The nanobody studied here covers a mixed surface on a gamma-glutamylcyclotransferase from Gammaproteobacteria. One part is an acidic loop running into a short helix; beside it lie a tryptophan and a helical stretch offering nonpolar side chains and backbone groups. Every structure and binding effect described is computed rather than measured.

Target sequence: MTPNSAPRLALFAYGSLRERKVQRWLFGRAVPATPDSVQGACCRWVDDLDADLFRLTGQRGYPMLWLDANTPTCIDGERLRLSAAGLQRADAYEGDAYRREVVQLRSGHRAWVYVEARRARR

Starting binder: QVQLVETGGGLVQPGGSLKLSCAASGSIERFHRMGWYRQAPGKQRELVATMLKNIPLISEDSVKGRFTISRDNAKNTVYLQMNSLKPEDTAVYYCNAYNKSGDYERYWGQGTQVTVSS

Modelled complex:
């Protein structure tokens, strides 16, 4: 074990990063994944009718999550175990429309989650 | 706004090489993704390669190891190096640029023909 393999937070995925085809394309391999959920979150669908990645994802849009401690809603997904390089690739994939926050999942694990970034920022 | 112009297409024999260029009329650094698509006669347009920020990715298994995507920010240009060309690579190749952040933008070039034939 190297210093760079020290425990790091998982990434909670709730959209196309869950798909093995996307993981192989982006990370070079499927990654370890464990079901989990985030409580106190809302999610909306953003249409992307000219989805340039449709052949890869099968979707003409993507989900966008935000945290709301007052809602009882849970959003299902998976904890992905990524290297530091893998997390950087995920950041590039999700882009500036998202930012990462740390949350405590229903399992008790802490994880990164991509949430809607402020629209006024670039 | 931003215009994309593809160049470098042409007629080439099987086994040959071509390098396509996509010159943008403005800075390409702001785009979340730039990519190359191709469309053969009678087929749907398919994604070939993506420049995801500064990460080159190949989307088609049939071109992996033969095609390489790269960029030159100073020239506002993205390239597709195509080696070991095969007749099935014959298509119109299109450049696309995409930004989904607060300044949602999507641009297509007019395409450049690549024909691989003896």
């Amino acid at each position: 074990m190297t210093p760079n393999s020290a425990p790091r937070l998982a990434l909670f995925a709730y959209g196309s990063l869950r798909e093995r085809k996307v993981q192989r394309w982006l990370f070079g391999r499927a990654v370890p994944a464990t079901p989990d959920s985030v409580q106190g979150a809302c999610c909306r669908w953003v249409d992307d009718l000219d989805a340039d990645l449709f052949r890869l994802t099968g979707q003409r849009g993507y989900p966008m999550l935000w945290l709301d401690a007052n809602t009882p809603t849970c959003i299902d997904g998976e904890r992905l175990r990524l290297s530091a390089a893998g997390l950087q690739r995920a950041d590039a994939y999700e882009g500036d429309a998202y930012r990462r926050e740390v949350v405590q999942l229903r399992s008790g694990h802490r994880a990164w989650v991509y949430v809607e970034a402020r629209r006024a920022r670039r | 706004q931003v215009q994309l112009v593809e160049t470098g297409g042409g007629l080439v024999q099987p086994g040959g090489s071509l390098k396509l260029s996509c010159a943008a009329s403005g800075s390409i650094e702001r785009f979340h993704r730039m990519g190359w698509y191709r469309q053969a006669p009678g087929k749907q347009r398919e994604l070939v390669a993506t420049m995801l920020k500064n990460i080159p990715l190949i989307s088609e298994d049939s071109v992996k190891g033969r095609f390489t995507i790269s960029r030159d920010n100073a020239k506002n240009t993205v390239y597709l190096q195509m080696n070991s060309l095969k007749p099935e690579d014959t298509a119109v190749y299109y450049c696309n640029a995409y930004n989904k952040s607060g300044d949602y933008e999507r641009y297509w070039g007019q395409g450049t023909q690549v024909t691989v034939s003896s």

Numbering runs sequentially along each chain, without an antibody scheme. At the start, the binder's CDR2 rests against the target's Trp25, Arg89, Ala92 and Tyr93, while CDR1 and CDR3 reach the acidic stretch of Asp48, Asp50 and Asp52 and the backbone around Tyr93. Each variant is built on the running best, initially this starting design.

The N96S/K100L variant's predicted engagement with the target fades sharply. In CDR3, Asn96 only grazes the target's Asp52, and serine makes no lasting contact. Lys100 packs on the target's Tyr62 and hydrogen-bonds to its Glu94 backbone. Leucine's side chain cannot donate that bond and lies against the target's Asp48 instead, with the binder in a different pose.

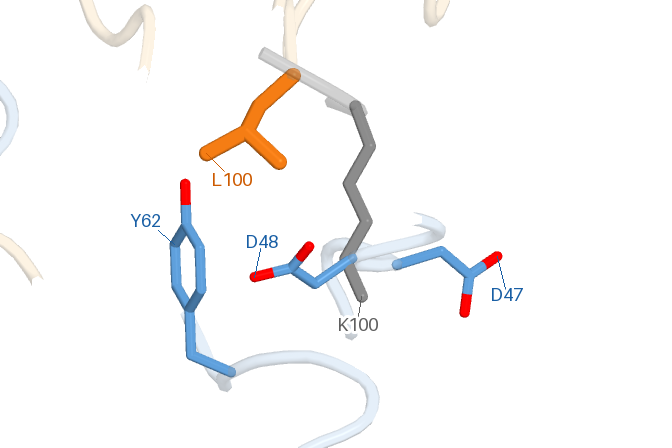
K100L near target Asp47, Asp48 and Tyr62, with the old binder laid onto the new pose, the old side chain gray, the new one orange and target residues blue. These views use one predicted model apiece and draw its polar contacts as dashes; a bond that most other predictions lack is treated as absent in the text.

Should the binder carry I55V/G102A/R106D, its affinity is expected to fall steeply, and no reliable pose emerges. Ile55 in CDR2 normally leans on the target's Arg89, while Gly102 in CDR3 has no steady partner. Arg106, also in CDR3, forms salt bridges with the target's Asp48, Asp50 and Asp52. Placing another carboxylate among those three plausibly causes repulsion.

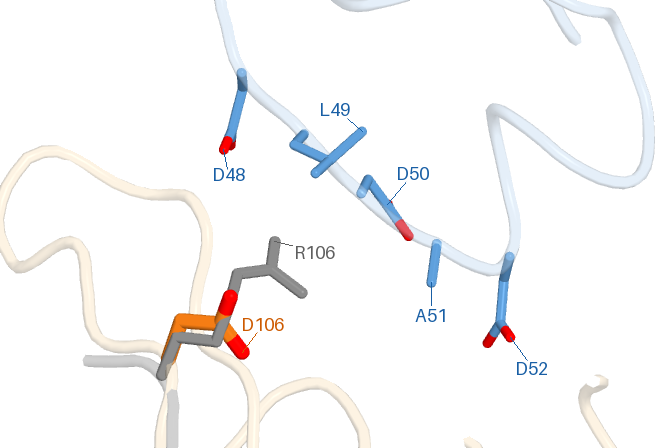
R106D beside target Asp48, Asp50 and Asp52.

Once I55T/Y98R is in the sequence, predicted affinity is much lower. Threonine offers the target's Arg89 less nonpolar surface than Ile55 does, and arginine replaces the CDR3 tyrosine that hydrogen-bonds to the target's Asp48. Positive charge might seem suited to that acid, but the complex is too uncertain to show what either new residue does.

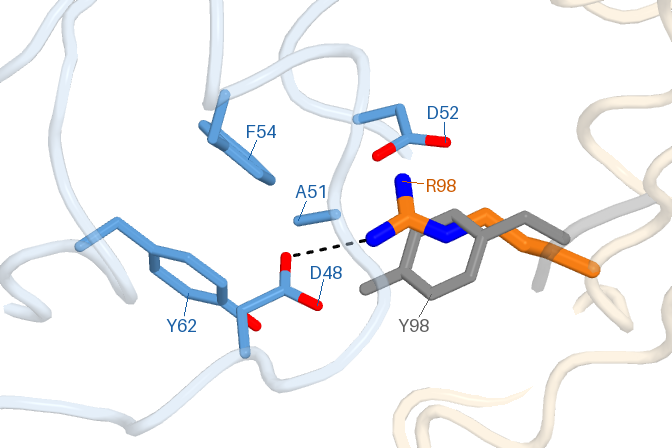
Y98R near target Asp48, Asp52 and Tyr62.

With the running best as the baseline, L57V/Y98W/K100Y greatly lowers computed affinity. Valine shortens the CDR2 residue lying on the target's Trp25, tryptophan removes the hydroxyl of the binder's Tyr98, and tyrosine replaces the flexible, charged Lys100. Two bulkier residues may crowd CDR3, though there is no trustworthy pose to confirm it.

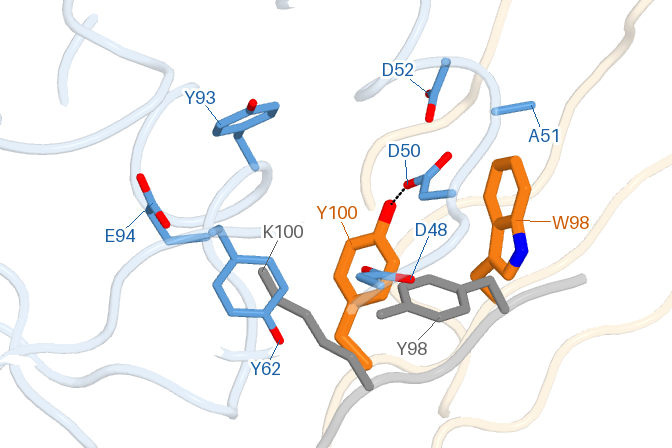
K100Y and Y98W near target Asp48, Tyr62 and Glu94.

Carrying L52F/L57S, the binder is predicted to be weaker than the running best. In CDR2, Phe52 keeps leucine's contacts with the target's Ala92 and Tyr93 and adds Trp25 and Leu26, while the small Ser57 still touches Trp25. However, the pose shifts, and the binder's Ser59 loses its hydrogen bond to Trp25. A wider reach for one residue need not improve the whole fit.

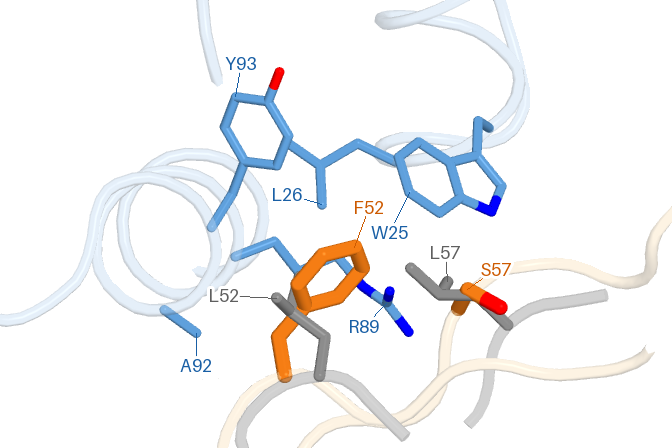
L52F and L57S near target Trp25, Leu26, Ala92 and Tyr93.

Computed scoring places T50Y/G102Y/R106K far below the running best. Tyr50 in CDR2 packs on the target's Trp25 as threonine did, and Tyr102 finds a new partner in the target's Arg118. Lys106 retains the charge but bridges only to the target's Asp50, perhaps because an amine spans fewer partners than arginine's broad guanidinium. The binder's Arg33, in CDR1, also loses its salt bridge to the target's Asp52.

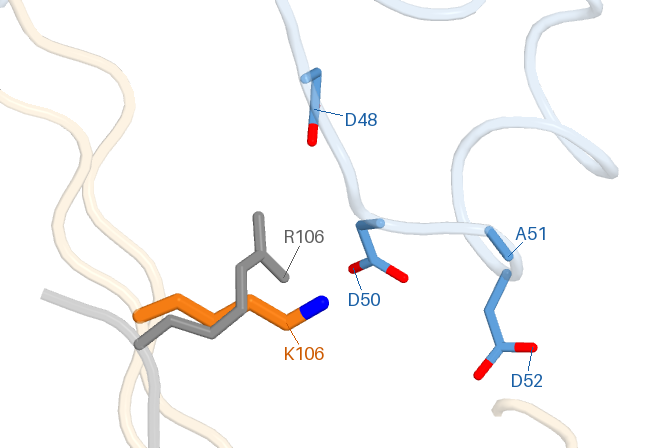
R106K beside target Asp48, Asp50 and Asp52.

The H32Y/L57Y variant's modelled engagement with the target weakens greatly, leaving no dependable pose. His32 in CDR1 normally hydrogen-bonds to the backbone of the target's Ala92 and Tyr93. Tyrosine puts its polar group farther out and may not fit that spacing, while the other tyrosine adds bulk where Leu57 meets the target's Trp25.

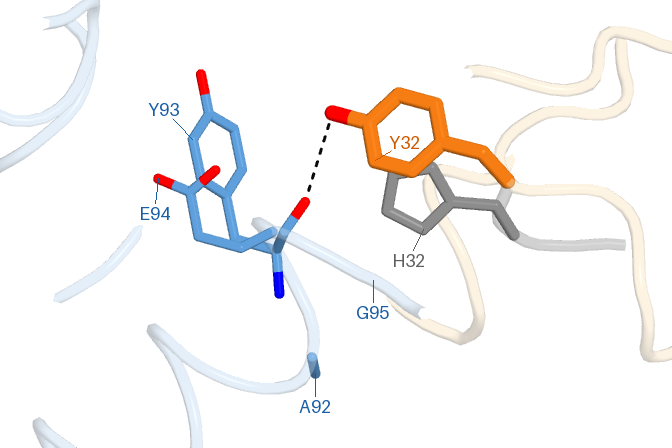
H32Y near target Ala92, Tyr93 and Gly95.

Should the binder carry S59V/D103G/R106N, its affinity is predicted to fall. Val59 in CDR2 exchanges a hydrogen bond to the target's Trp25 for packing, and CDR3 position 103 has no steady contact before or after. The short, neutral Asn106 gives up all of arginine's contacts with the acidic stretch, a plausible source of the decline.

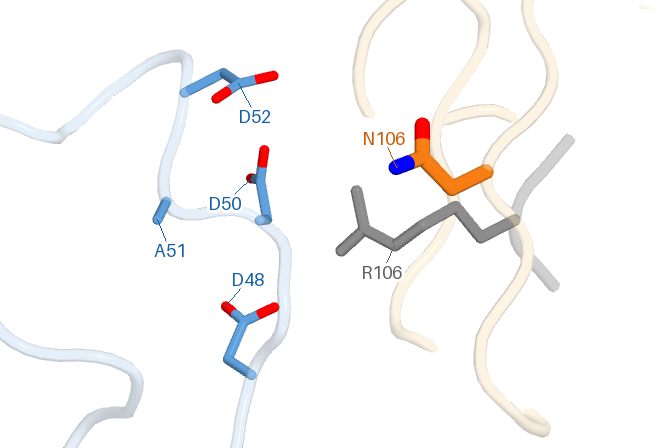
R106N beside target Asp48, Asp50 and Asp52.

Once L57P/Y98R is in the sequence, expected affinity is far lower, and the binder has no convincing placement. Proline constrains the CDR2 backbone where leucine covered the target's Trp25. Arginine again replaces the tyrosine bonded to the target's Asp48. Its two appearances cast doubt on it, though both come with a second change.

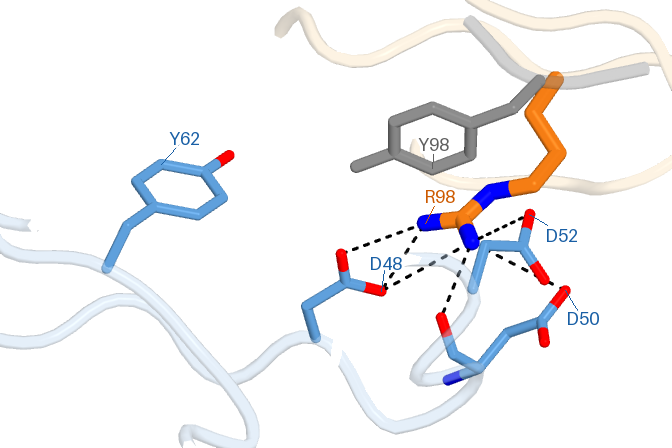
Y98R near target Asp48, Asp50 and Asp52.

Against the running best, L52F/I55Y lowers predicted affinity by a wide margin. Both changes put aromatic rings in CDR2, where Leu52 and Ile55 fit against the target helix bearing Arg89, Ala92 and Tyr93. Crowding is a reasonable guess, but the pose is unresolved, and Phe52 was accommodated when paired with Ser57.

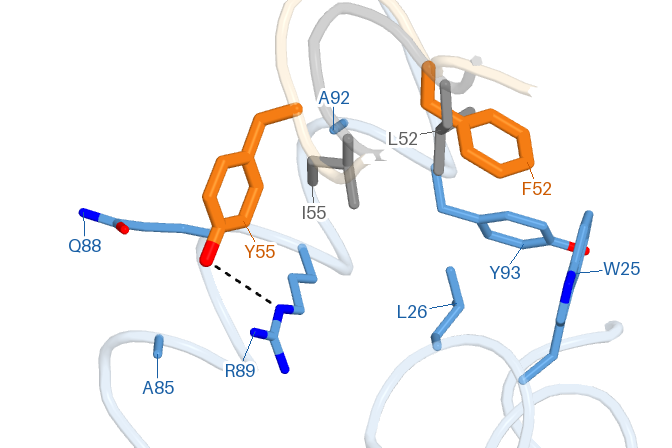
L52F and I55Y near target Arg89, Ala92 and Tyr93.

Carrying R33A/K100Y/R106K, the binder is predicted to be much weaker than the running best. Alanine removes Arg33's salt bridge to the target's Asp52, while the other changes replace Lys100 by the target's Glu94 and Arg106 by its aspartates. Losing two positive charges opposite an acidic surface may help explain why no credible pose is found.

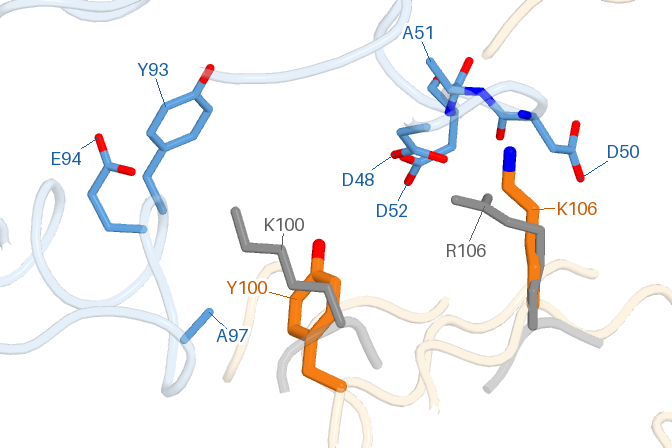
K100Y and R106K near target Asp50, Asp52 and Glu94, with the variant laid onto the earlier design's pose.

Scoring of the modelled L57F/R106K complex puts it far beneath the running best. Phe57 extends from the target's Trp25 to Leu26 and Arg89. Lys106 packs on the target's Asp50 and bonds to its Leu49 backbone, but forms none of arginine's salt bridges. The binder's Ser59 also lets go of Trp25. These losses apparently outweigh the gains, which include a salt bridge from the binder's Lys53 to the target's Asp96.

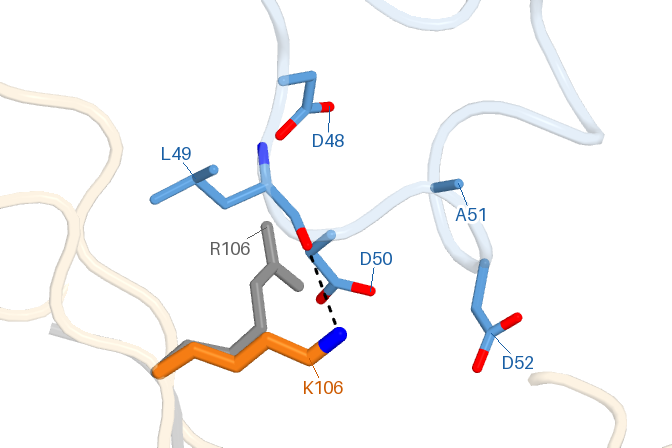
R106K beside target Leu49, Asp50 and Asp52.

The R33H/S59I variant's predicted engagement with the target drops markedly. Ile59 trades serine's hydrogen bond for packing on the target's Trp25 and Leu56. His33, shorter than arginine and usually neutral, makes no steady contact. The binder's Arg106 also releases the target's Asp52, so that acid loses both its salt bridges, which may be the main cost.

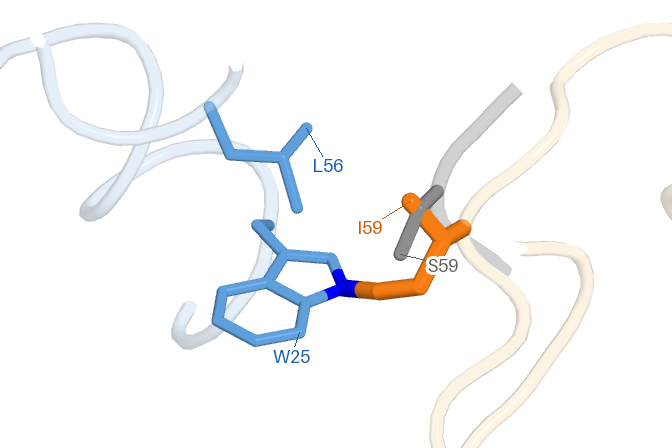
S59I beside target Trp25 and Leu56.

Should the binder carry N54D/E105Q/R106Y, its affinity is expected to rise, and this variant becomes the running best. Neither position 54 in CDR2 nor 105 in CDR3 holds the target, before or after. Tyr106 replaces arginine's salt bridges with hydrogen bonds to the target's Asp50 and Asp52 and packing on Asp50 and Ala51. Meanwhile, the binder's Arg33 gains a salt bridge to Asp50 and a contact with the target's Trp25. Position 106 can evidently do without a charge, perhaps because Arg33 supplies one, though the three changes share the credit.

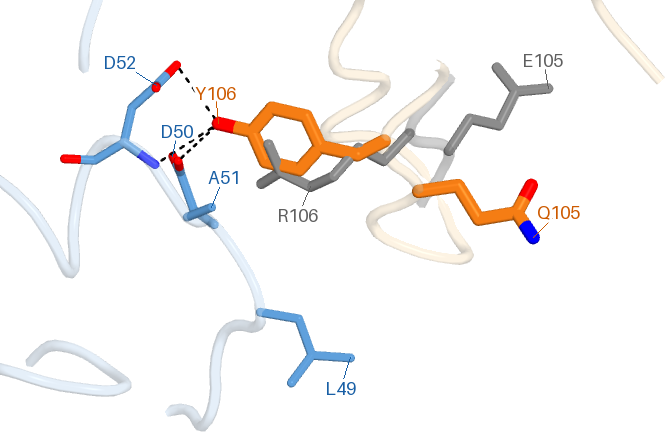
R106Y and E105Q near target Asp50, Ala51 and Asp52, with the old binder laid onto the new pose.

Once H32N/Y104P is added to that sequence, predicted affinity is higher, and both changes are carried forward. The compact amide of Asn32 preserves histidine's hydrogen bonds to the backbone of the target's Ala92 and Tyr93, and packs on Gly95. In CDR3, Pro104 rests on the target's Asp48, which tyrosine only brushed, and may also stiffen the loop. The binder's Arg33, Leu52 and Lys53 gain contacts along the target's Arg89 to Tyr93 helix, although Lys100 loses its bond to the target's Glu94 backbone.

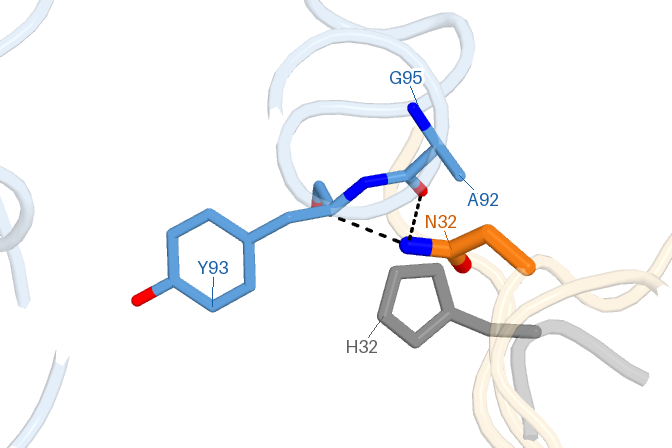
H32N beside target Ala92, Tyr93 and Gly95.

With this new running best as the baseline, S101P/P104A/Y106F lowers computed affinity. In CDR3, Pro101 packs on the target's Val46 and Tyr62, where serine made only glancing contacts with Asp96 and Ala97. However, Ala104 loses the target's Asp48, and Phe106 leaves its Asp50 and Ala51 for Leu49. Tyrosine's hydroxyl may help seat the ring among the acids, although it forms no listed hydrogen bond in the running best.

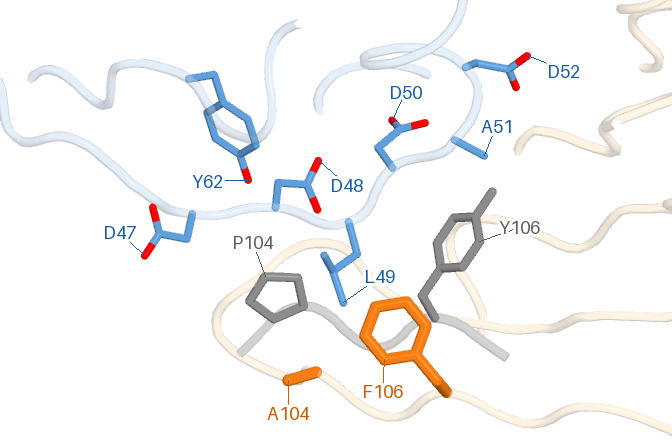
Y106F and P104A near target Asp48, Leu49, Asp50 and Ala51.

Carrying R33Y/L52R/L57D, the binder is expected to be far weaker than the running best, with no well-defined pose. Tyrosine cannot reproduce Arg33's salt bridges to the target's Asp50 and Asp52. The other changes put charges where Leu52 and Leu57 cover the target's Ala92, Tyr93, Trp25 and Leu26, and burying charge against such nonpolar groups is generally costly.

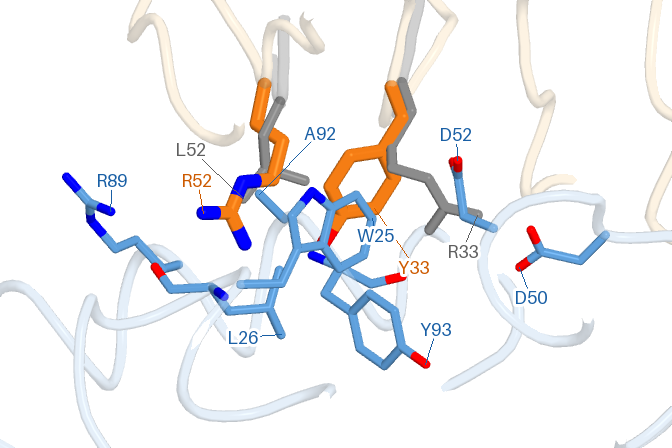
R33Y and L52R near target Trp25, Asp50, Asp52 and Tyr93, with the variant laid onto the earlier design's pose.

Computed scoring ranks N32H/L57A/Y106R far below the running best. The restored His32 bonds to the backbone of the target's Tyr93 but not Ala92, and the restored Arg106 bridges to its Asp48 and Asp50. Ala57 scarcely reaches the target's Trp25 and loses Leu26. That lost packing is a likely contributor, but cannot be separated from the two reversions.

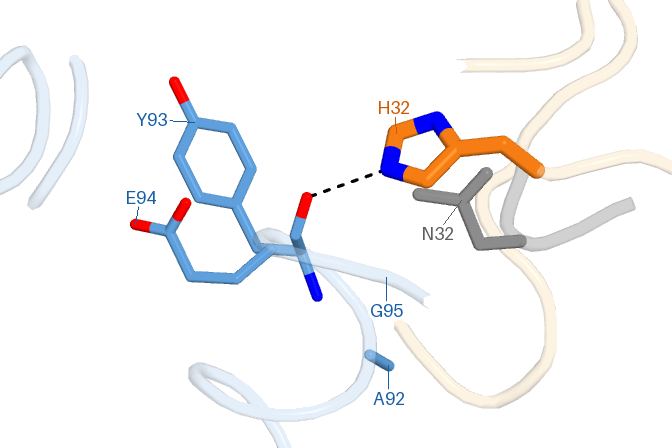
N32H beside target Ala92, Tyr93 and Gly95.

The best design overall carries H32N/N54D/Y104P/E105Q/R106Y. Its predicted binding is far better than that of the starting design, and its interface is modelled with confidence.

Final binder: QVQLVETGGGLVQPGGSLKLSCAASGSIERFNRMGWYRQAPGKQRELVATMLKDIPLISEDSVKGRFTISRDNAKNTVYLQMNSLKPEDTAVYYCNAYNKSGDPQYYWGQGTQVTVSS

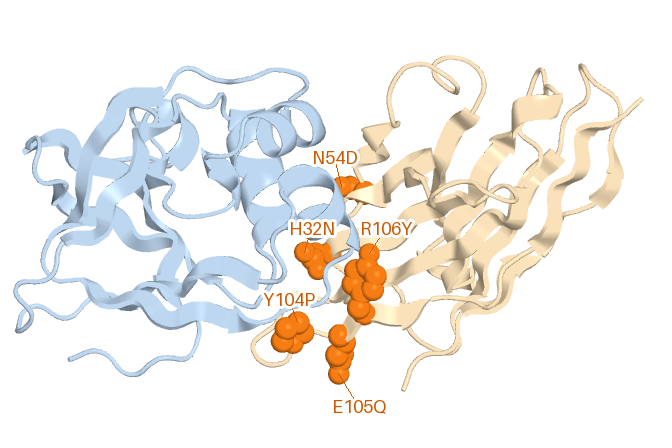
The whole final complex, with the target pale blue, the binder pale orange and side chains that differ from the start as orange spheres.

The predictions favor a binder that serves both parts of this surface, although no change was tested alone. At the target's acidic stretch, they favor Arg33 bridging Asp50 and Asp52, with framework Tyr37 bonding to Asp52, Tyr98 bonding to Asp48, and Pro104 and Tyr106 packing alongside. The binder's Lys100 supplies a long, positive side chain for the target's Glu94 and packs on its Tyr62. Binder position 32 suits a compact hydrogen-bond donor such as asparagine, facing the backbone of the target's Ala92 and Tyr93.

Over the target's Trp25, Leu26 and the Arg89 to Tyr93 helix, the predictions favor the medium-sized aliphatic side chains of Leu52, Ile55 and Leu57. They argue against aromatic bulk or charge at those positions, shrinking Leu57, replacing Arg33, Tyr98 or Lys100, and putting aspartate or lysine at 106. Extra contacts are a poor bargain when they come at the expense of the fit elsewhere.